Researcher: How does a binder grip a surface that mixes acidic side chains, small nonpolar patches and exposed backbone? That is the problem at this site on a BrnT family toxin from Polymorphobacter.

The target is: MTNAAKHGIDFEEAQAIWSDQNRVETGGAFHGDEQRSRVIGQIAGKCWTAIITRRGERIRLISVRRARDDEARFYLG

The starting nanobody is: QVQLQESGGGLVQAGGSLRLSCAASGNTRSFRVMGWYRQAPGKEREFVAAIFLSGTTNYADSVKGRFTISRDNAKNTVYLQMNSLKPEDTAVYYCASLAPLYWGQGTQVTVSS

The two are predicted to dock like this:
Amino acid sequence: MTNAAKHGIDFEEAQAIWSDQNRVETGGAFHGDEQRSRVIGQIAGKCWTAIITRRGERIRLISVRRARDDEARFYLG
Amino acid sequence: QVQLQESGGGLVQAGGSLRLSCAASGNTRSFRVMGWYRQAPGKEREFVAAIFLSGTTNYADSVKGRFTISRDNAKNTVYLQMNSLKPEDTAVYYCASLAPLYWGQGTQVTVSS
């Protein structure tokens, strides 16, 4: 099942999260040399959470889903 | 590289209707998520409506049921039909593409009571 089928947004559309200058990144537990993080931000008026990995300077998008209530509250501060 | 030009703004009586258009040109990959934002004097720019290439839409709560966003992919144009207008809808309306972000120049909508 694709991200779009599961969560209603594809990865190209989800790139809009990086256009939100108020986006926040949290988490970051390492698994080997990869670090998994959440990026929480707005896309088209709704708050989303992108799950990413980092390996050095490279970012890979794993999934994007609607932000949970606690994530949305964290985003708002 | 991407140009967004809004049109259709103006002065209208409360309860009236307007249709905004946004003609988009340039890199078509930038047109996957298109939207409308607005900014009233002394306020921050706020989300109004968005439409994805898939046809999925989202609206701010304040405009649900009154505003409709649509797109014509053959013309690379996005529309905002605004019905039952209220004085609090008065703002400059901006067309935007969101992945990546580009803004239009804005069109003034003024709703008189």

Modeller: Every structure and outcome here is computed, and none is measured. Numbering runs sequentially along each chain, with no antibody scheme. Initially, the binder's R32 forms salt bridges with the target's D10 and E12, its F52 rests against target I9, E13 and A44, and its framework F47 covers target A44 and G45.

Researcher: What does A to V at position 99, in CDR3, do?

Modeller: Predicted affinity hardly moves. The larger valine keeps alanine's contacts with target Q15 and A16 and also reaches E13, to no clear benefit. The starting design remains the current lead.

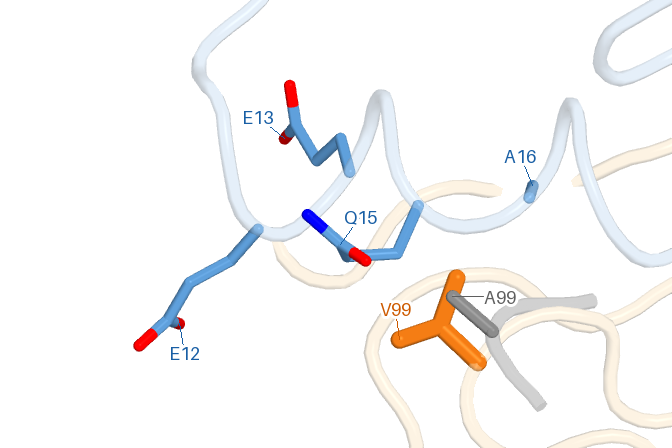
A to V at 99 near target E13, Q15 and A16, with the old side chain gray, the new orange and the target blue. In every panel, a dashed line is a polar contact in that particular model; a bond that most other predictions lack is treated as absent in the text.

Researcher: And N to D at position 58, in CDR2?

Modeller: Computed binding goes down sharply, and the complex cannot be placed reliably. Asparagine hydrogen-bonds to the backbone of target A44 and touches K46. Aspartate cannot donate that bond and may bring an unwelcome charge.

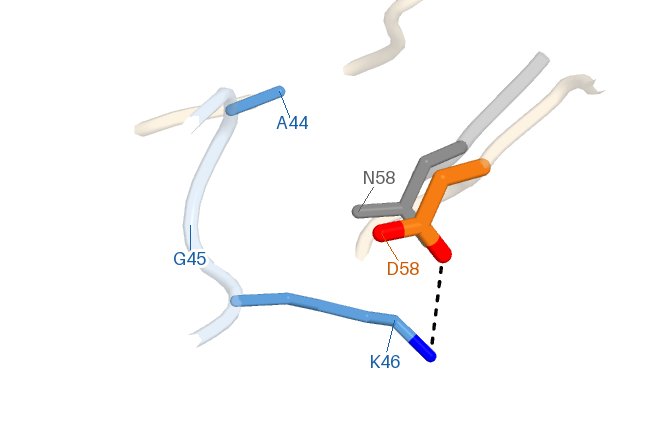
N to D at 58 near target A44, G45 and K46.

Researcher: Take V to L at position 33 in CDR1, L to F at 53 in CDR2, and A to V at 99.

Modeller: The modelled interface improves, making this the current lead. L33 keeps target E13 and reaches A44. F53 makes a backbone hydrogen bond to E13, which leucine only grazed. V99 touches E13 and A16 but leaves Q15, and binder L98 loses its backbone bond to target S19. Closer packing around E13 may help, but no single swap can be credited.

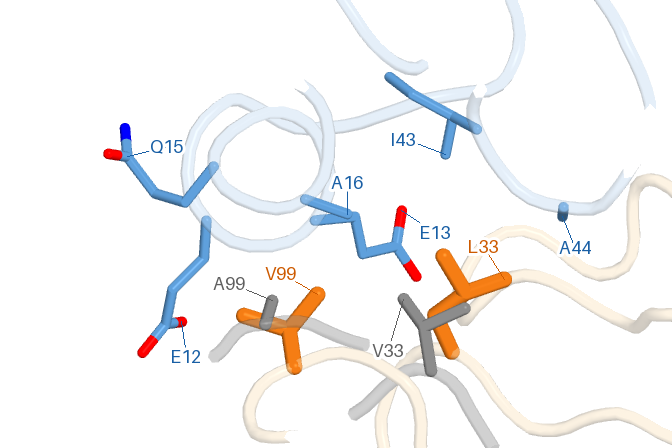
V to L at 33 and A to V at 99 near target E13, A16 and A44.

Researcher: What about S to I at position 54, in CDR2?

Modeller: It is level by the score, so the lead stands. Serine's hydrogen bond to the backbone of target G8 gives way to packing against A4 and G8. Binder T56 now bonds to that backbone, perhaps compensating.

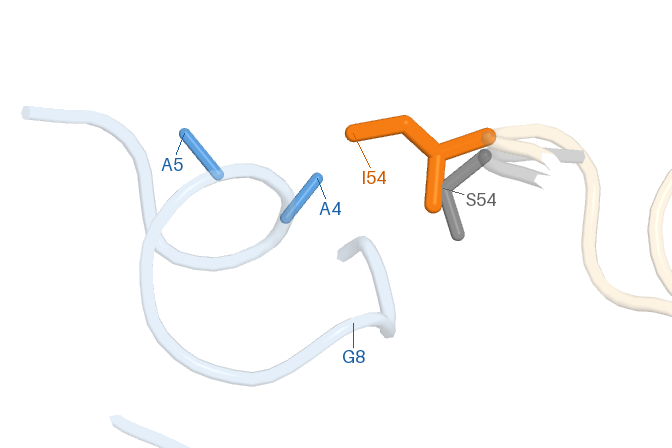
S to I at 54 near target A4 and G8.

Researcher: Suppose we combine F to Y at position 53, S to D at 54 and N to S at 58.

Modeller: Predicted affinity falls steeply, with no dependable pose. The old residues hydrogen-bonded to target E13, G8 and A44, respectively. Aspartate near an acidic surface is one suspect, but the swaps cannot be separated.

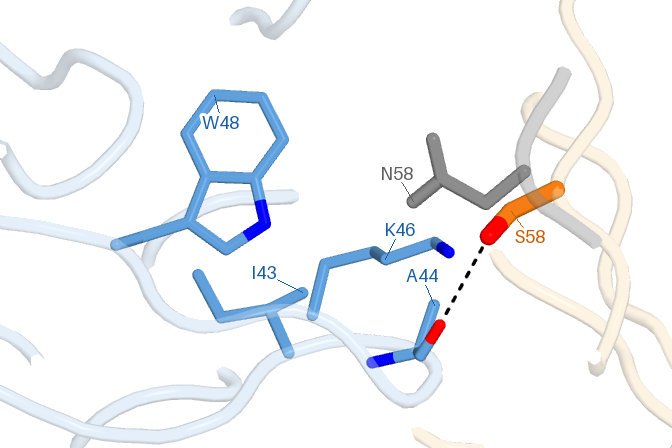
N to S at 58 near target A44, K46 and W48.

Researcher: How about R to K at position 32, in CDR1, with T to V at 56, in CDR2?

Modeller: That design is inferior by the score. Lysine retains the salt bridges to target D10 and E12 but loses contact with E13, while valine only brushes G8, where threonine sat snugly. Either loss could matter.

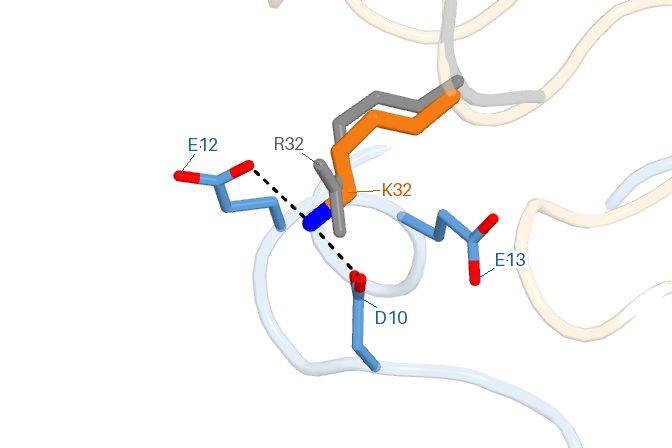
R to K at 32 near target D10, E12 and E13.

Researcher: Now consider F to R at position 52, F to T at 53 and Y to F at 59, all in CDR2.

Modeller: The modelled interface deteriorates severely, leaving the pose uncertain. In the lead, F52 lies against target I9, E13 and W48, a largely nonpolar seat that probably suits arginine poorly. F53 and Y59 had backbone bonds to target E13 and K46, and their swaps may contribute.

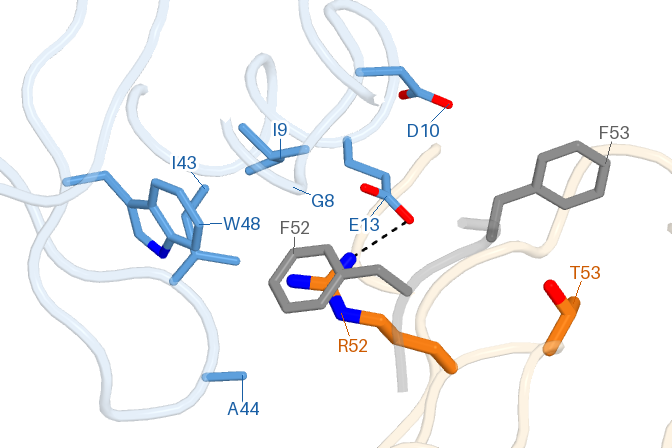
F to R at 52 and F to T at 53 near target I9, E13 and W48.

Researcher: What follows from R to F at position 32 with L to I at 98, in CDR3?

Modeller: Computed binding goes far down, and no trustworthy pose emerges. Phenylalanine cannot replace arginine's salt bridges, and isoleucine's branching may disturb the fit leucine had against target A44.

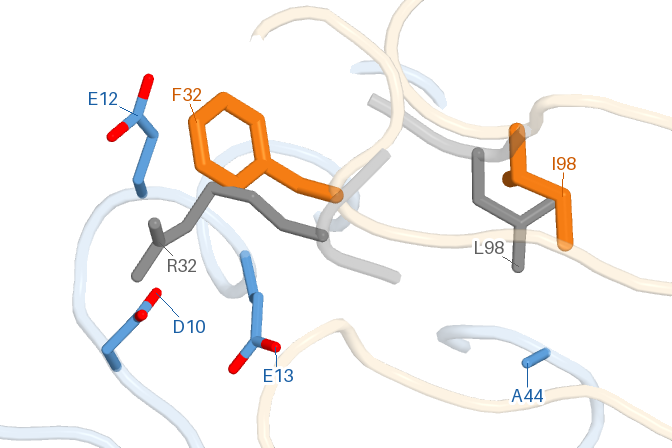
R to F at 32 and L to I at 98 near target D10, E12 and A44.

Researcher: And F to L at position 52 with T to I at 56?

Modeller: This is far inferior by the score, with no reliable placement. Leucine may not fill the ring's space between target I9 and W48, or isoleucine may fit poorly where threonine met G8.

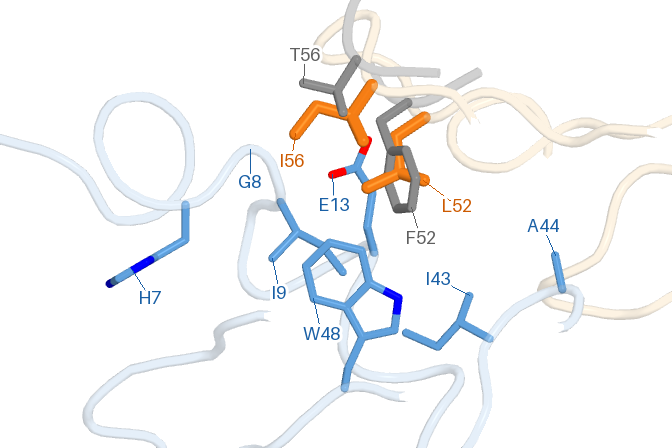
F to L at 52 and T to I at 56 near target G8, I9 and W48.

Researcher: What does R to N at position 32 do alone?

Modeller: Predicted affinity falls heavily, and the pose becomes unreliable. Asparagine is polar but short and neutral, so this acidic patch seems to need charge, reach or both.

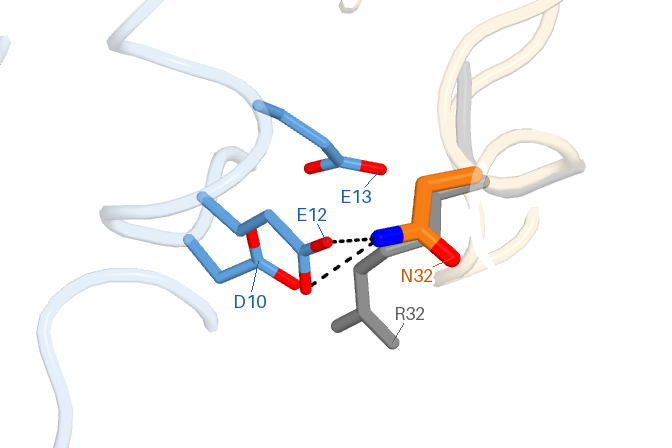
R to N at 32 near target D10, E12 and E13.

Researcher: Take F to Q at position 52 and N to R at 58.

Modeller: The modelled interface deteriorates greatly, and no pose is convincing. Glutamine removes the ring from target I9 and W48, while arginine puts positive charge where asparagine touched target K46. Either could be responsible.

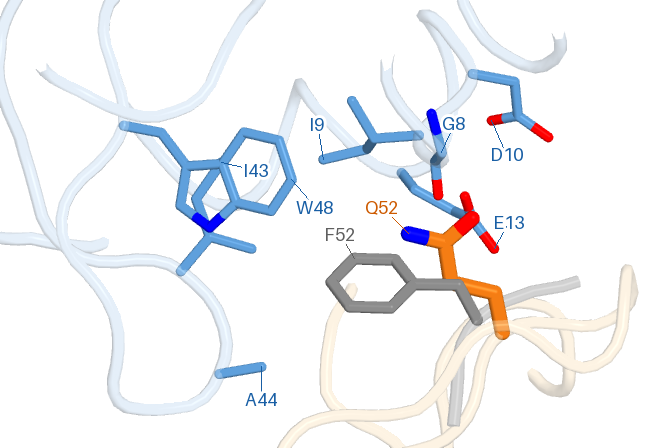
F to Q at 52, laid onto the earlier design's pose, near target I9, E13 and W48.

Researcher: What about T to F at position 56?

Modeller: Computed binding goes up, and this becomes the current lead. Phenylalanine keeps threonine's contact with target G8 and extends to W48. Covering that tryptophan with a nonpolar group probably explains the gain.

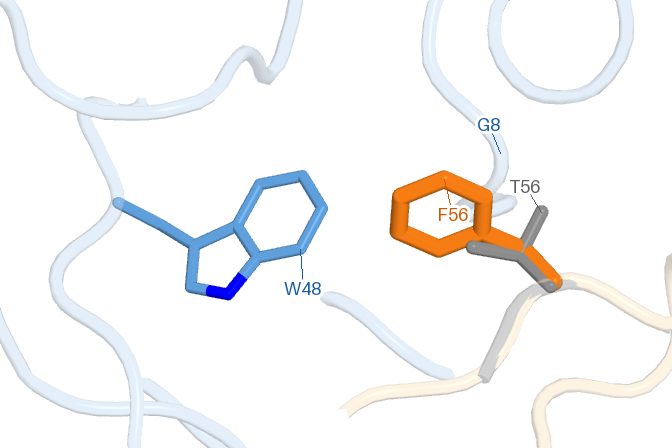
T to F at 56 near target G8 and W48.

Researcher: Then F to M at position 56 with N to T at 58?

Modeller: The design is superior by the score and takes over as the current lead. Methionine touches target G8 and W48 as phenylalanine did. Threonine touches K46 like asparagine, whose bond to A44 was already absent in the preceding lead. These contacts do not explain the gain, but position 56 evidently needs no ring.

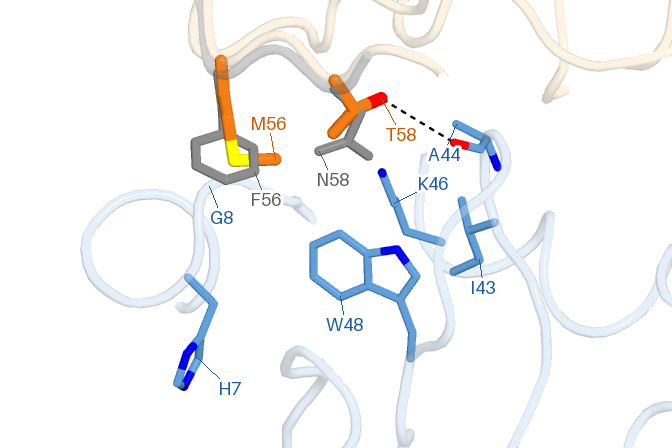
F to M at 56 and N to T at 58 near target G8, K46 and W48.

Researcher: How does R to K at position 32 fare with L to G at 98?

Modeller: Predicted affinity falls a long way. Lysine preserves arginine's contacts, but glycine has no lasting hold where leucine met target A44, and binder V99 loses target E13. That suggests a loosened CDR3.

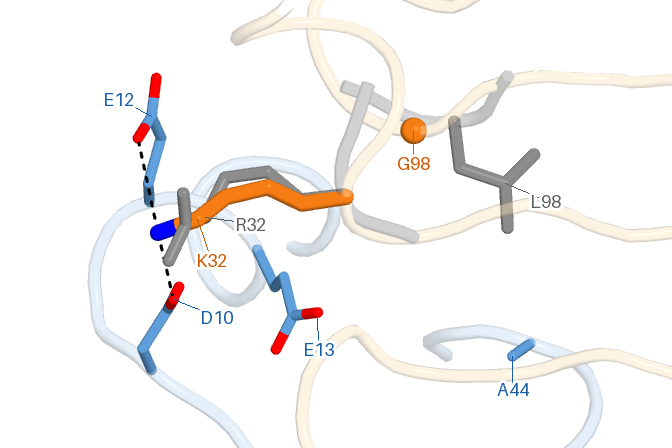
R to K at 32 and L to G at 98 near target D10, E12 and A44.

Researcher: Consider R to L at position 32, F to S at 52 and L to V at 98.

Modeller: Computed binding goes down drastically, without a credible pose. The design gives up the charge facing target D10 and E12, removes the ring against I9 and W48, and shortens the side chain at A44, so the cause is unresolved.

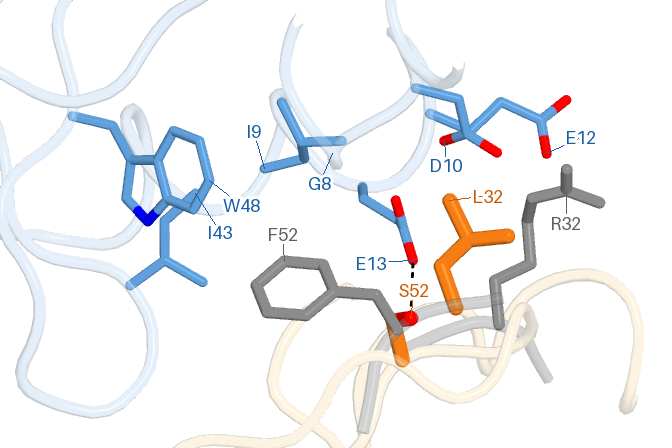
R to L at 32 and F to S at 52 near target D10, E12, I9 and W48.

Researcher: And L to K at position 33 with Y to W at 59?

Modeller: The modelled interface deteriorates badly, and the placement is doubtful. Leucine lay against target E13, and lysine's charge may be hard to bury there despite the nearby acid. Alternatively, tryptophan's bulk may upset the backbone bond Y59 made to target K46.

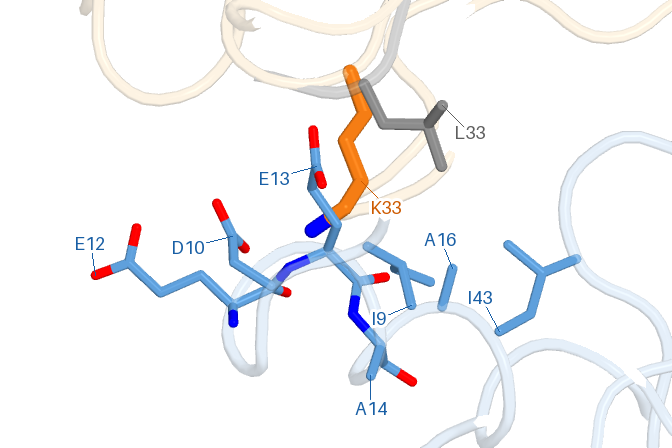
L to K at 33, laid onto the earlier design's pose, near target I9, E13 and A16.

Researcher: What about R to K at position 32 by itself?

Modeller: Predicted affinity holds steady, and the lead stays. Both salt bridges survive, packing on target E12 lapses, and binder F52 gains contact with target A44. This points to G98, and less surely V56, as the trouble in the earlier lysine designs.

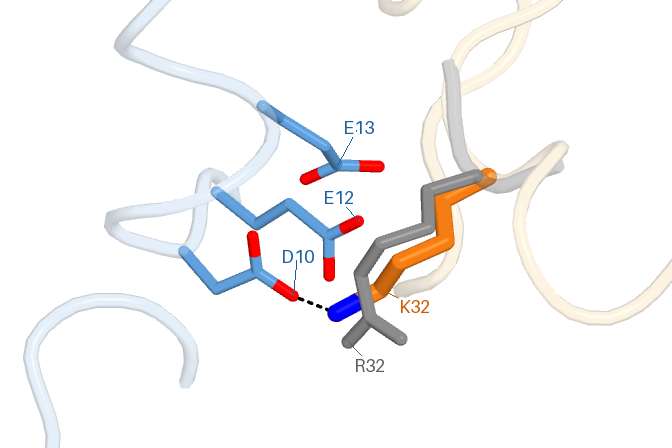
R to K at 32 near target D10, E12 and E13.

Researcher: Take F to W at position 53, Y to H at 59 and L to F at 98.

Modeller: Computed binding is about the same, so the lead is kept. W53 and H59 retain the backbone bonds to target E13 and K46, which need no particular side chain, and F98 covers A44 as leucine did.

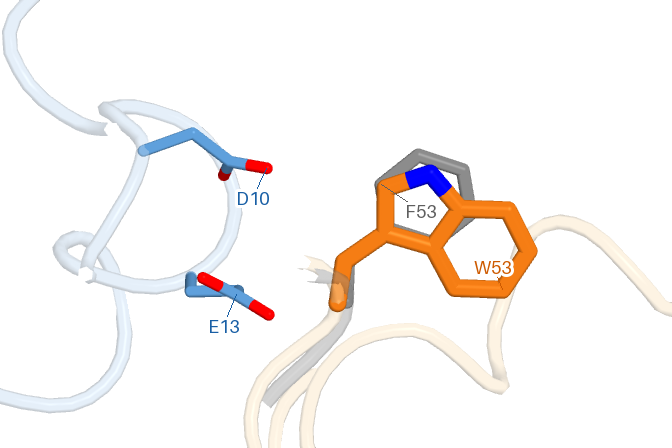
F to W at 53 near target D10 and E13.

Researcher: And F to L at position 53?

Modeller: The modelled interface is essentially unchanged, and the lead stands. Leucine keeps the backbone bond to target E13, so the ring appears dispensable.

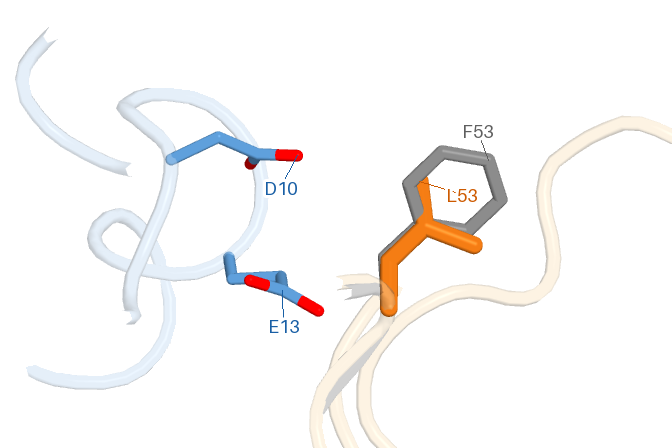
F to L at 53 near target D10 and E13.

Researcher: Which design is best overall?

Modeller: The one carrying L33, F53, M56, T58 and V99. It is far superior to the start by the score, and its interface is predicted with confidence.

Its sequence is: QVQLQESGGGLVQAGGSLRLSCAASGNTRSFRLMGWYRQAPGKEREFVAAIFFSGMTTYADSVKGRFTISRDNAKNTVYLQMNSLKPEDTAVYYCASLVPLYWGQGTQVTVSS

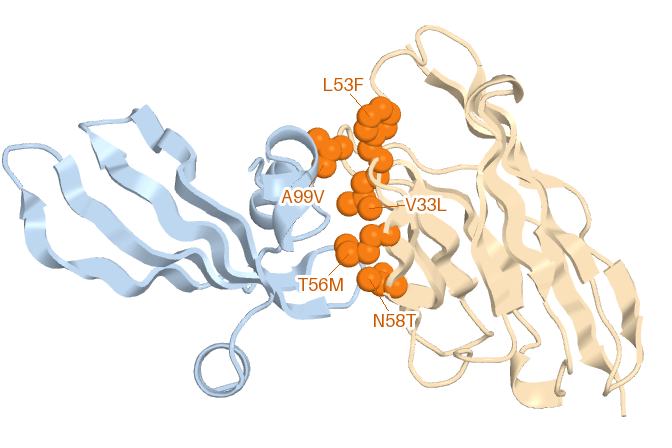
The final complex, with the target pale blue, the binder pale orange and side chains that differ from the start as orange spheres.

Researcher: So what does this target want from a binder?

Modeller: The predictions favor a long, positive side chain, R or K, at binder position 32, facing target D10 and E12. They favor F52 against target I9 and W48, although it was only ever replaced alongside other swaps, and a long nonpolar residue, M or F, at 56 to reach W48. Position 98 suits L or F over target A44, with L33 and V99 around E13 and T58 beside K46. Positions 53, 54 and 59 supply hydrogen bonds involving backbone and tolerate some variety. The predictions argue against a neutral residue at 32, aspartate at 58, glycine at 98 and, more tentatively, losing the ring at 52 or adding charge at 33.